Biochemist: The target is the ferrous iron transporter FeoA-like domain-containing protein from Carnobacterium.

Its sequence is: MNVHSIQLNQPIPIYDLSKLDALTKRRLKEVGIYEGSVIFVKRRYPFHGPCTIESEGQHVGIRRRTLELLLGDGKQ

The starting minibinder is: SEEEERRRKEYERLKKIMKKKFGKMVKKAKKEGKSAKEMLELLSKNATKEDYDILGRMIKAKGIKLLPEADPEEFGIHFLLGMLDDEIEKEEQ

Co-folded model of the target and the binder:
Amino acid sequence: MNVHSIQLNQPIPIYDLSKLDALTKRRLKEVGIYEGSVIFVKRRYPFHGPCTIESEGQHVGIRRRTLELLLGDGKQ
Amino acid sequence: SEEEERRRKEYERLKKIMKKKFGKMVKKAKKEGKSAKEMLELLSKNATKEDYDILGRMIKAKGIKLLPEADPEEFGIHFLLGMLDDEIEKEEQ
């Protein structure tokens, strides 16, 4: 899934975290993001900059690459 | 709540400091047609350690948690440019 083309403030279900390493998955769970979560992309900063996402009212700053991996789990 | 109001007031105070320091610099760069890359470089070149500390406090006051893999200075500079862009747009409306 292409982070650049994702509409802001639209619900995005998270189905599969398997592309992320174990530490990153643990950190996401600590901020309330896990398989079954619904997230919203709140802001993308220009020039390949980081992003802000929201899950259940909590705002999280995340590297663009990490968000790409998180959203790229559209595999069956 | 009293804590939420305290954070909001702190955010607004720190925002005014950053606008006073960098607002005209960014506004001039935008009028000169500078790219986002050029403006990020300009802010990075002129930001001090104190400025990064202020930006970190602003990010926290907004309730944003950075993942440990995120670079606080990189996030901070992008946050600063975004905030200044937002403020400039408000003034021009």

Structural biologist: All structures and binding outcomes here are computed predictions, not measurements.

Biochemist: What is the net effect of giving the starting binder p.Glu69Asp, p.Phe75Leu and p.Asp86Asn?

Structural biologist: A large net loss in predicted binding. Originally, binder Glu69 makes a backbone hydrogen bond to target Arg63, binder Phe75 rests against target Tyr45, Pro50 and Gly61, and binder Asp86 forms a salt bridge with target Arg43. The mutant has no reliable pose. Losing the ring or the charge could matter, but the mutations cannot be separated.

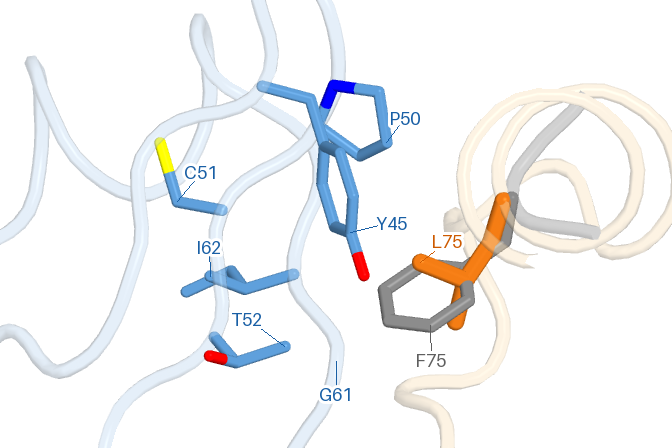
Binder p.Phe75Leu, with the old side chain gray, the new one orange, and target residues including Tyr45, Pro50 and Gly61 blue. Dashes in these pictures mark polar contacts in a single prediction; only those that persist from model to model count as bonds in the text.

Biochemist: Compared with the current lead, still the starting design, do p.Leu40Ser, p.Leu66Arg and p.Phe79Met improve binding?

Structural biologist: No, predicted binding declines sharply. In the lead, binder Leu40 meets target Phe47, binder Leu66 lies against target Gly61, and binder Phe79 grazes target Tyr45. Replacing the leucines with polar residues may remove useful hydrophobic packing, though the mutant cannot be placed confidently enough to tell.

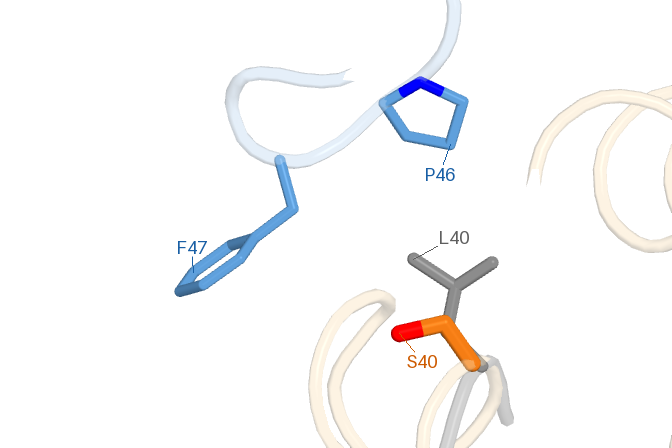
Binder p.Leu40Ser beside target Pro46 and Phe47.

Biochemist: Estimate whether p.Ala36His with p.Phe79Glu improves, impairs or maintains binding.

Structural biologist: It likely impairs it, by the prediction. His36, in the binder's second helix, keeps alanine's contact with target Pro46 and adds Phe47. Glu79, in its fourth helix, bonds with target Arg43 and Tyr45. However, binder Leu40 loses target Phe47, and target Arg43 loses its hydrogen bond to binder Gly82 while coming near the like charge of binder Lys62. Those costs may outweigh the gains.

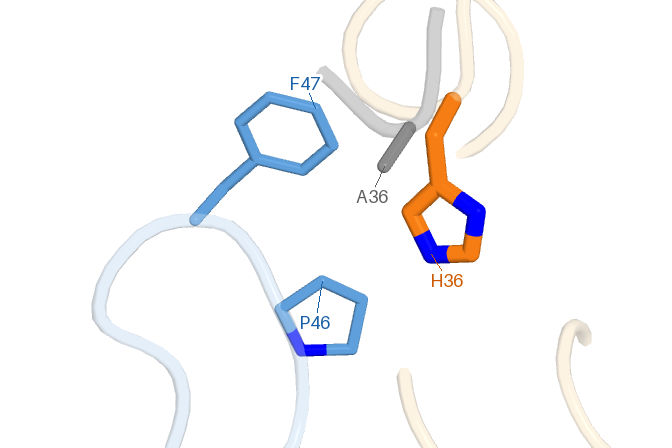
Binder p.Ala36His beside target Pro46 and Phe47.

Biochemist: After p.Phe79Met and p.Asp86Tyr, does the binder bind more or less avidly?

Structural biologist: Less avidly, as modelled. Binder Met79 sits more fully against target Tyr45, but binder Tyr86 finds no steady partner where aspartate paired with target Arg43. Binder Ala36 and Leu67 also lose some packing. The missing salt bridge is a plausible cause, though it is not isolated.

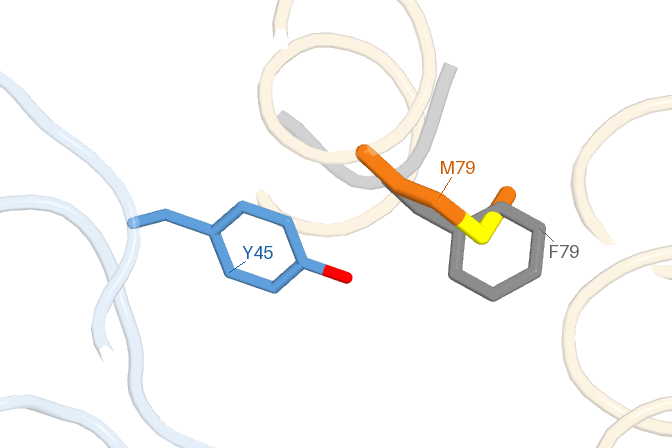
Binder p.Phe79Met beside target Tyr45.

Biochemist: Does the mutant with p.His78Gln, p.Phe79Tyr and p.Gly82Ala hold the target more tightly?

Structural biologist: Seemingly not; its predicted grip loosens greatly. Binder Gln78 keeps histidine's contacts with target Tyr45 and Pro50, trading Gly49 for a hydrogen bond to the Pro46 backbone. Binder Tyr79 and Ala82 both lean on target Tyr45, and the backbone bond to target Arg43 survives. These contacts do not explain so large a loss.

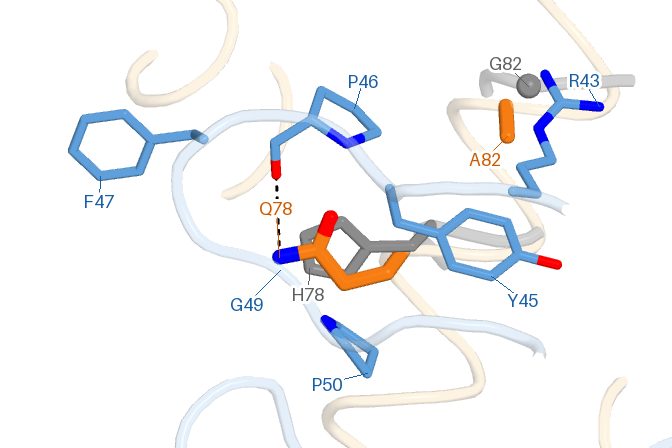
Binder p.His78Gln and p.Gly82Ala near target Arg43, Tyr45, Pro46 and Pro50.

Biochemist: What is the net effect of p.Gly63Ile with p.Leu67Ile?

Structural biologist: A large net loss in computed binding, with no evident change in contacts. In the binder's loop, position 63 still only brushes target His59. Binder Ile67, like leucine, nestles among target Arg27, Leu28, Val31, Val60 and Ile62 and bonds backbone to backbone with Gly61. Perhaps the loop accommodates isoleucine's branching near the backbone poorly.

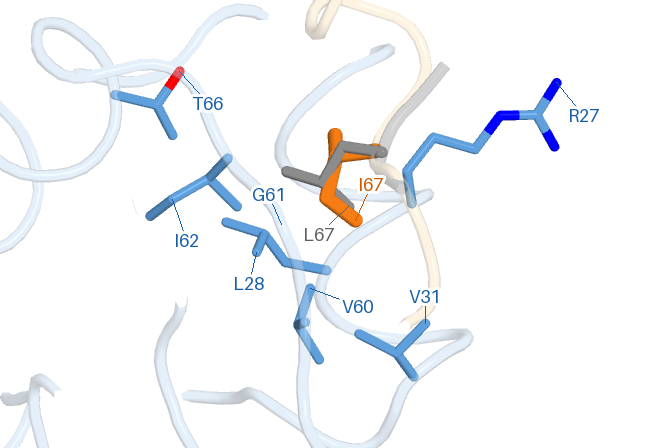
Binder p.Leu67Ile among target Arg27, Leu28, Val31, Val60 and Ile62.

Biochemist: Do p.Lys37Arg and p.Leu67Tyr improve on the current lead?

Structural biologist: Yes, predicted binding improves, and both are carried forward. Binder Arg37 touches target Phe47 as lysine did. Binder Tyr67 keeps most of leucine's contacts, exchanging target Val60 for Thr66. New contacts link binder Gly63 to target Gln58, binder Lys65 to target Val31, and binder Glu69 to target Arg27 through a salt bridge. A ring with a polar tip may suit this hydrophobic patch with polar edges, although Arg37 could share the credit.

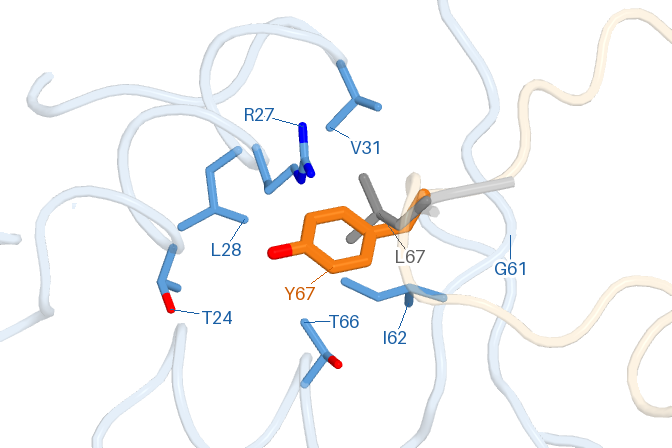
Binder p.Leu67Tyr among target Arg27, Leu28, Val31, Ile62 and Thr66.

Biochemist: Would p.Ala36Asp with p.His78Glu improve, impair or maintain binding?

Structural biologist: It is expected to impair it severely. In the lead, binder Ala36 touches target Pro46, and binder His78 covers target Tyr45, Gly49 and Pro50. No dependable pose emerges for the mutant, so contacts cannot say why these acids fare badly in this background.

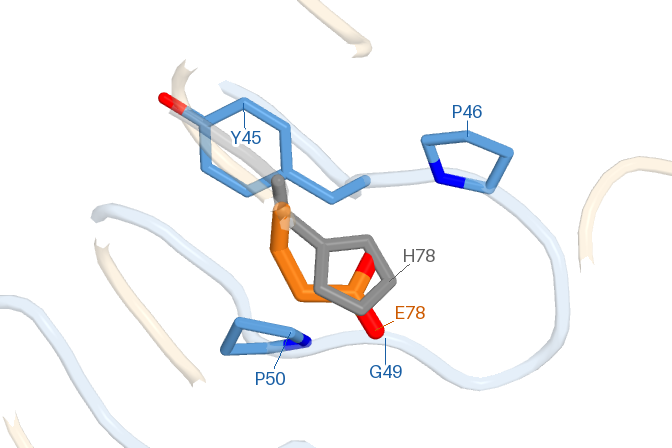
Binder p.His78Glu near target Tyr45, Pro46, Gly49 and Pro50.

Biochemist: After p.Lys65Arg and p.Gly82Ser, is binding more or less avid?

Structural biologist: Less avid, the prediction suggests. Binder Arg65 preserves lysine's contact with target Val31 and its backbone bonds to His59 and Gly61. Binder Ser82 meets target Tyr45 but lacks glycine's backbone bond to Arg43, which makes serine the likelier culprit.

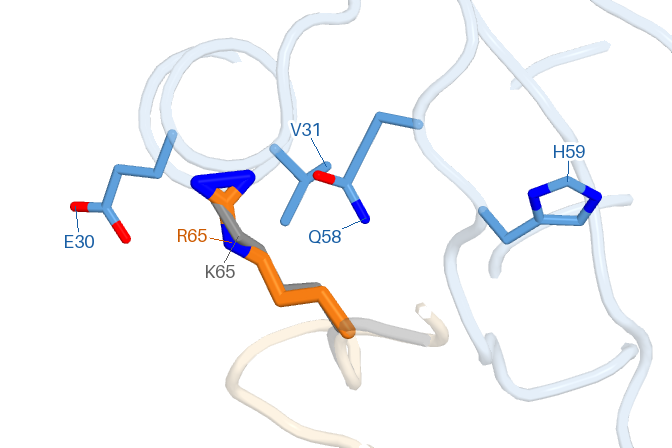
Binder p.Lys65Arg near target Glu30, Val31, Gln58 and His59.

Biochemist: Does the mutant with p.Tyr67Leu and p.Gly82Ser hold on more tightly?

Structural biologist: Seemingly not; its modelled grip loosens. Binder Leu67 returns from target Thr66 to Val60, and binder Glu69 loses its salt bridge to target Arg27. Binder Ser82 touches target Tyr45 and this time does hydrogen-bond to Arg43. Losing the tyrosine, adding a side chain at binder position 82, or both could be responsible.

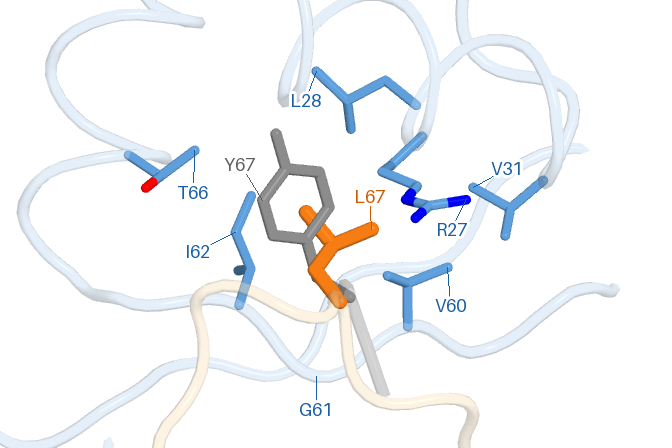
Binder p.Tyr67Leu among target Arg27, Leu28, Val31, Val60 and Thr66.

Biochemist: What is the net effect of p.Tyr67Leu with p.Ala70Asp?

Structural biologist: A net loss in predicted binding. Binder Asp70 forms a salt bridge with target Arg63, which alanine hardly reached. But binder Leu67 gives up target Leu28, Thr66 and the backbone bond to Gly61. Both mutants that restore leucine fall behind, which suggests the tyrosine matters.

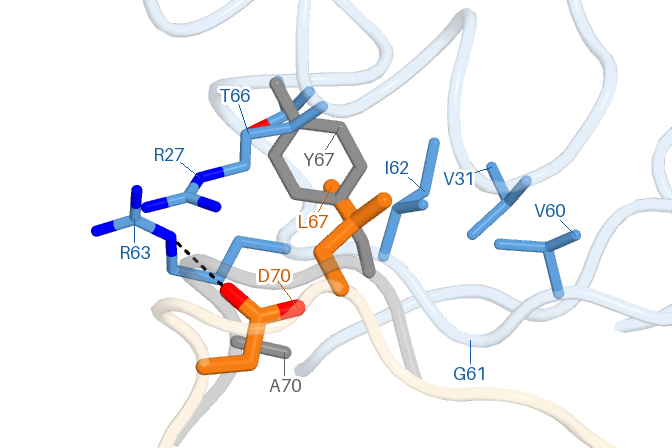
Binder p.Tyr67Leu and p.Ala70Asp near target Arg27, Val31, Ile62 and Arg63.

Biochemist: Compared with the current lead, do p.Arg57Thr and p.Lys65Arg improve binding?

Structural biologist: No, predicted binding is on a par, and the lead stays. Position 57, in the binder's third helix, has no lasting target contact with either residue. Binder Arg65 keeps lysine's contacts and adds a hydrogen bond to the backbone of target Glu30. Arginine looks tolerated there, unless the two mutations offset each other.

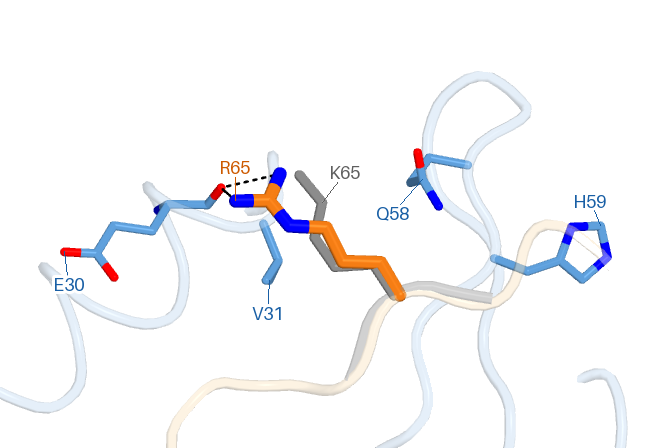
Binder p.Lys65Arg beside target Glu30, Val31, Gln58 and His59.

Biochemist: Estimate what p.Ile64Val with p.Lys65Ser does to binding.

Structural biologist: It is predicted to impair it greatly. Binder Val64 settles against target His59 and Val60, which isoleucine only skimmed. Binder Ser65 retains the backbone bonds but loses target Val31, and binder Gly63 loses its bond to target Gln58. Serine may be too short to supply the packing that lysine or arginine offers, though the valine may also contribute.

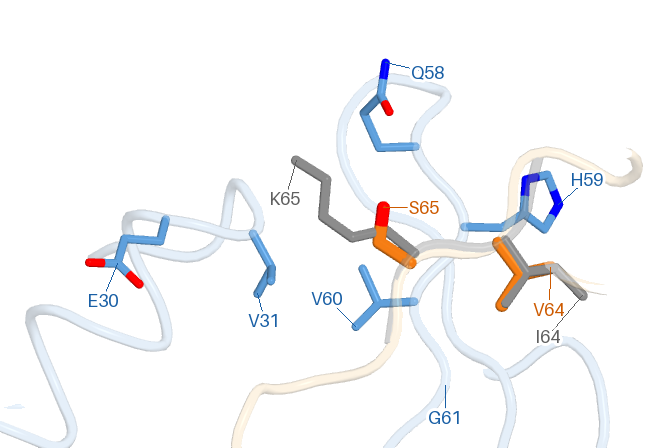
Binder p.Lys65Ser and p.Ile64Val near target Val31, His59, Val60 and Gly61.

Biochemist: After p.Tyr67Asn and p.Pro68Phe, does it bind more or less avidly?

Structural biologist: Far less avidly, as computed. Binder Asn67 loses tyrosine's packing and backbone bond, leaving a glancing contact with target Gly61. Binder Phe68 keeps proline's contact with target Arg27 and adds Thr24, but binder Gly63 and Lys65 each lose an interaction. Small, polar asparagine probably leaves the hydrophobic patch uncovered, and removing proline may loosen the loop.

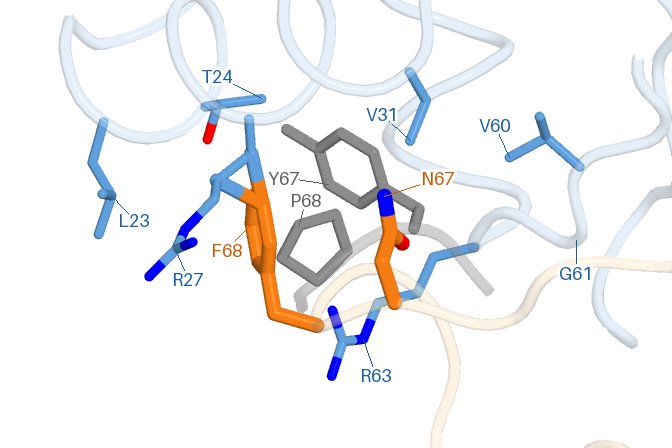
Binder p.Tyr67Asn and p.Pro68Phe near target Thr24, Arg27, Val31 and Gly61.

Biochemist: Does the mutant with p.Lys65Arg and p.His78Phe hold on more tightly?

Structural biologist: Yes, its predicted grip tightens, and it becomes the current lead. Binder Arg65 adds contact with target Gln58 and a hydrogen bond to the Glu30 backbone. Binder Phe78 covers target Tyr45, Gly49 and Pro50 as histidine did, while binder Glu69 loses its backbone bond to target Arg63. Since earlier Arg65 mutants bring no gain, I suspect phenylalanine helps by better matching this largely nonpolar surface.

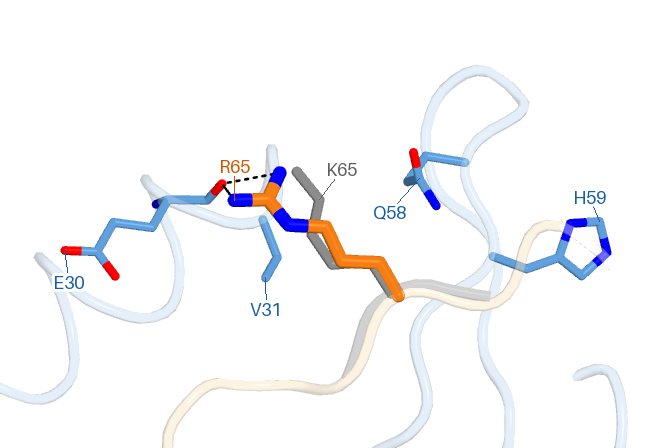
Binder p.Lys65Arg with target Glu30, Val31, Gln58 and His59.

Biochemist: What is the net effect of p.Ala36Asp, p.Phe78Glu and p.Asp85Leu?

Structural biologist: A net gain in predicted binding, so all three join the lead. Binder Asp36 reaches target Phe47 as well as Pro46, and binder Leu85 rests on target Pro46, whereas aspartate had no steady partner. Binder Glu78 leaves target Tyr45 and Gly49, keeps Pro50 and forms a salt bridge with Arg63. Binder Asp71 also pairs with that arginine, replacing binder Glu74.

Binder Asp36 and Glu78 are the same pair that fares so badly alongside Lys65 and Asp85. The background evidently matters: perhaps Leu85 adds a hydrophobic anchor and relieves crowded negative charge, though Arg65 may help too.

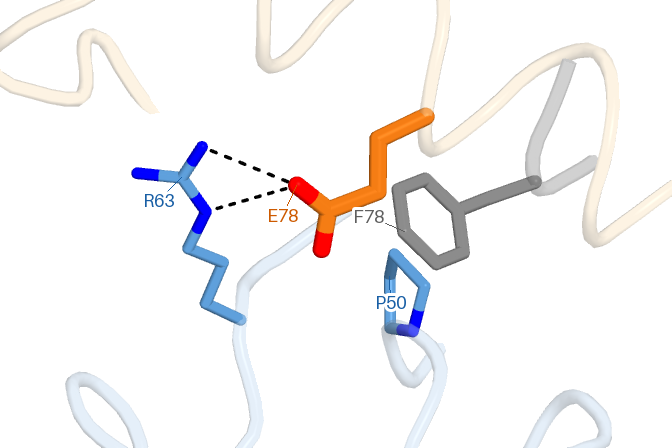
Binder p.Phe78Glu near target Pro50 and Arg63, with the old binder laid onto the new pose.

Biochemist: Do p.Glu69Asp and p.Phe79Leu improve on the current lead?

Structural biologist: No, predicted binding declines steeply. In this lead, binder Phe79 spans target Tyr45, Pro50, Thr52 and Gly61, whereas leucine reaches only Tyr45. Binder Asp69 still bonds with target Arg63 and Thr66, but binder Asp71 loses its salt bridge and binder Pro68 its backbone bond to target Arg27. Despite some new contacts elsewhere, the lost ring, the shorter acid or both probably worsen the fit.

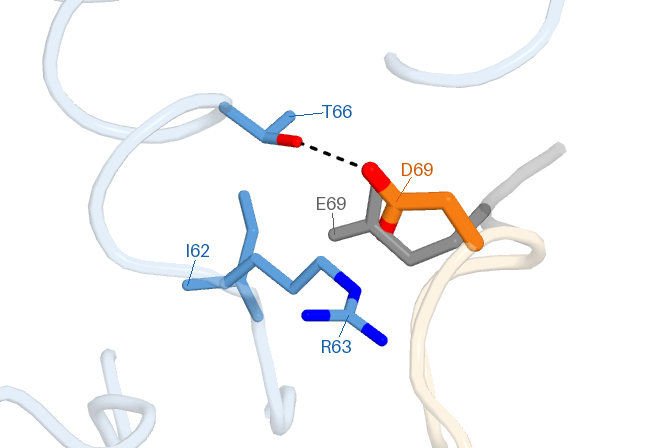
Binder p.Glu69Asp near target Ile62, Arg63 and Thr66.

Biochemist: Which design is best overall?

Structural biologist: The one carrying p.Ala36Asp, p.Lys37Arg, p.Lys65Arg, p.Leu67Tyr, p.His78Glu and p.Asp85Leu relative to the start. Its interface is confidently modelled, and its predicted binding is far better than the starting design's.

Its sequence is: SEEEERRRKEYERLKKIMKKKFGKMVKKAKKEGKSDREMLELLSKNATKEDYDILGRMIKAKGIRLYPEADPEEFGIEFLLGMLLDEIEKEEQ

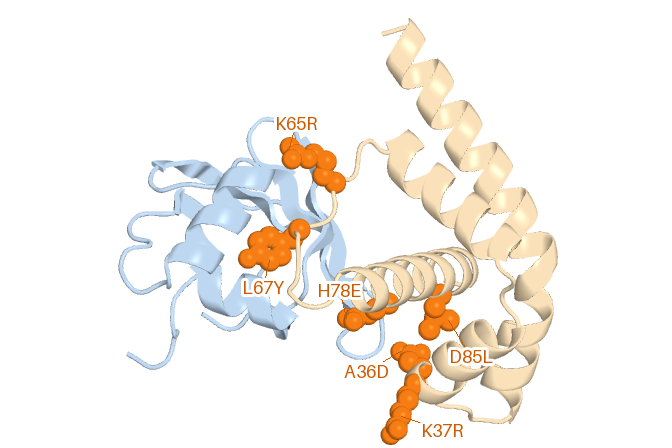
The whole final complex, with the target pale blue, the binder pale orange, and side chains that differ from the start as orange spheres.

Biochemist: What does this target want from a binder?

Structural biologist: The predictions favor a binder loop whose backbone pairs with target His59 and Gly61. In that loop they favor a long, basic side chain at 65 and tyrosine at 67, lying against target Arg27, Leu28, Ile62 and Thr66. Binder Leu66, Pro68 and Glu69 complete that stretch.

They also favor hydrophobic cover for target Tyr45, Pro46, Phe47 and Pro50, supplied by binder Leu40, Phe75, Phe79, Met83 and Leu85, with binder Asp36 and Arg37 alongside. Acids suit the target's arginines: binder Asp86 for target Arg43, and binder Asp71 and Glu78 for target Arg63. Binder position 78 can take a nonpolar ring instead, and glutamate is favored there only in the design with Arg65 and Leu85.

They disfavor mutants that put isoleucine or asparagine at binder position 67, shorten 65 or 69, make Leu40 and Leu66 polar, or replace Phe75, Phe79, Gly82 or Asp86. Because those mutations all come with others, each warning is an inference. A new salt bridge also need not improve predicted binding when packing or backbone bonds are lost with it.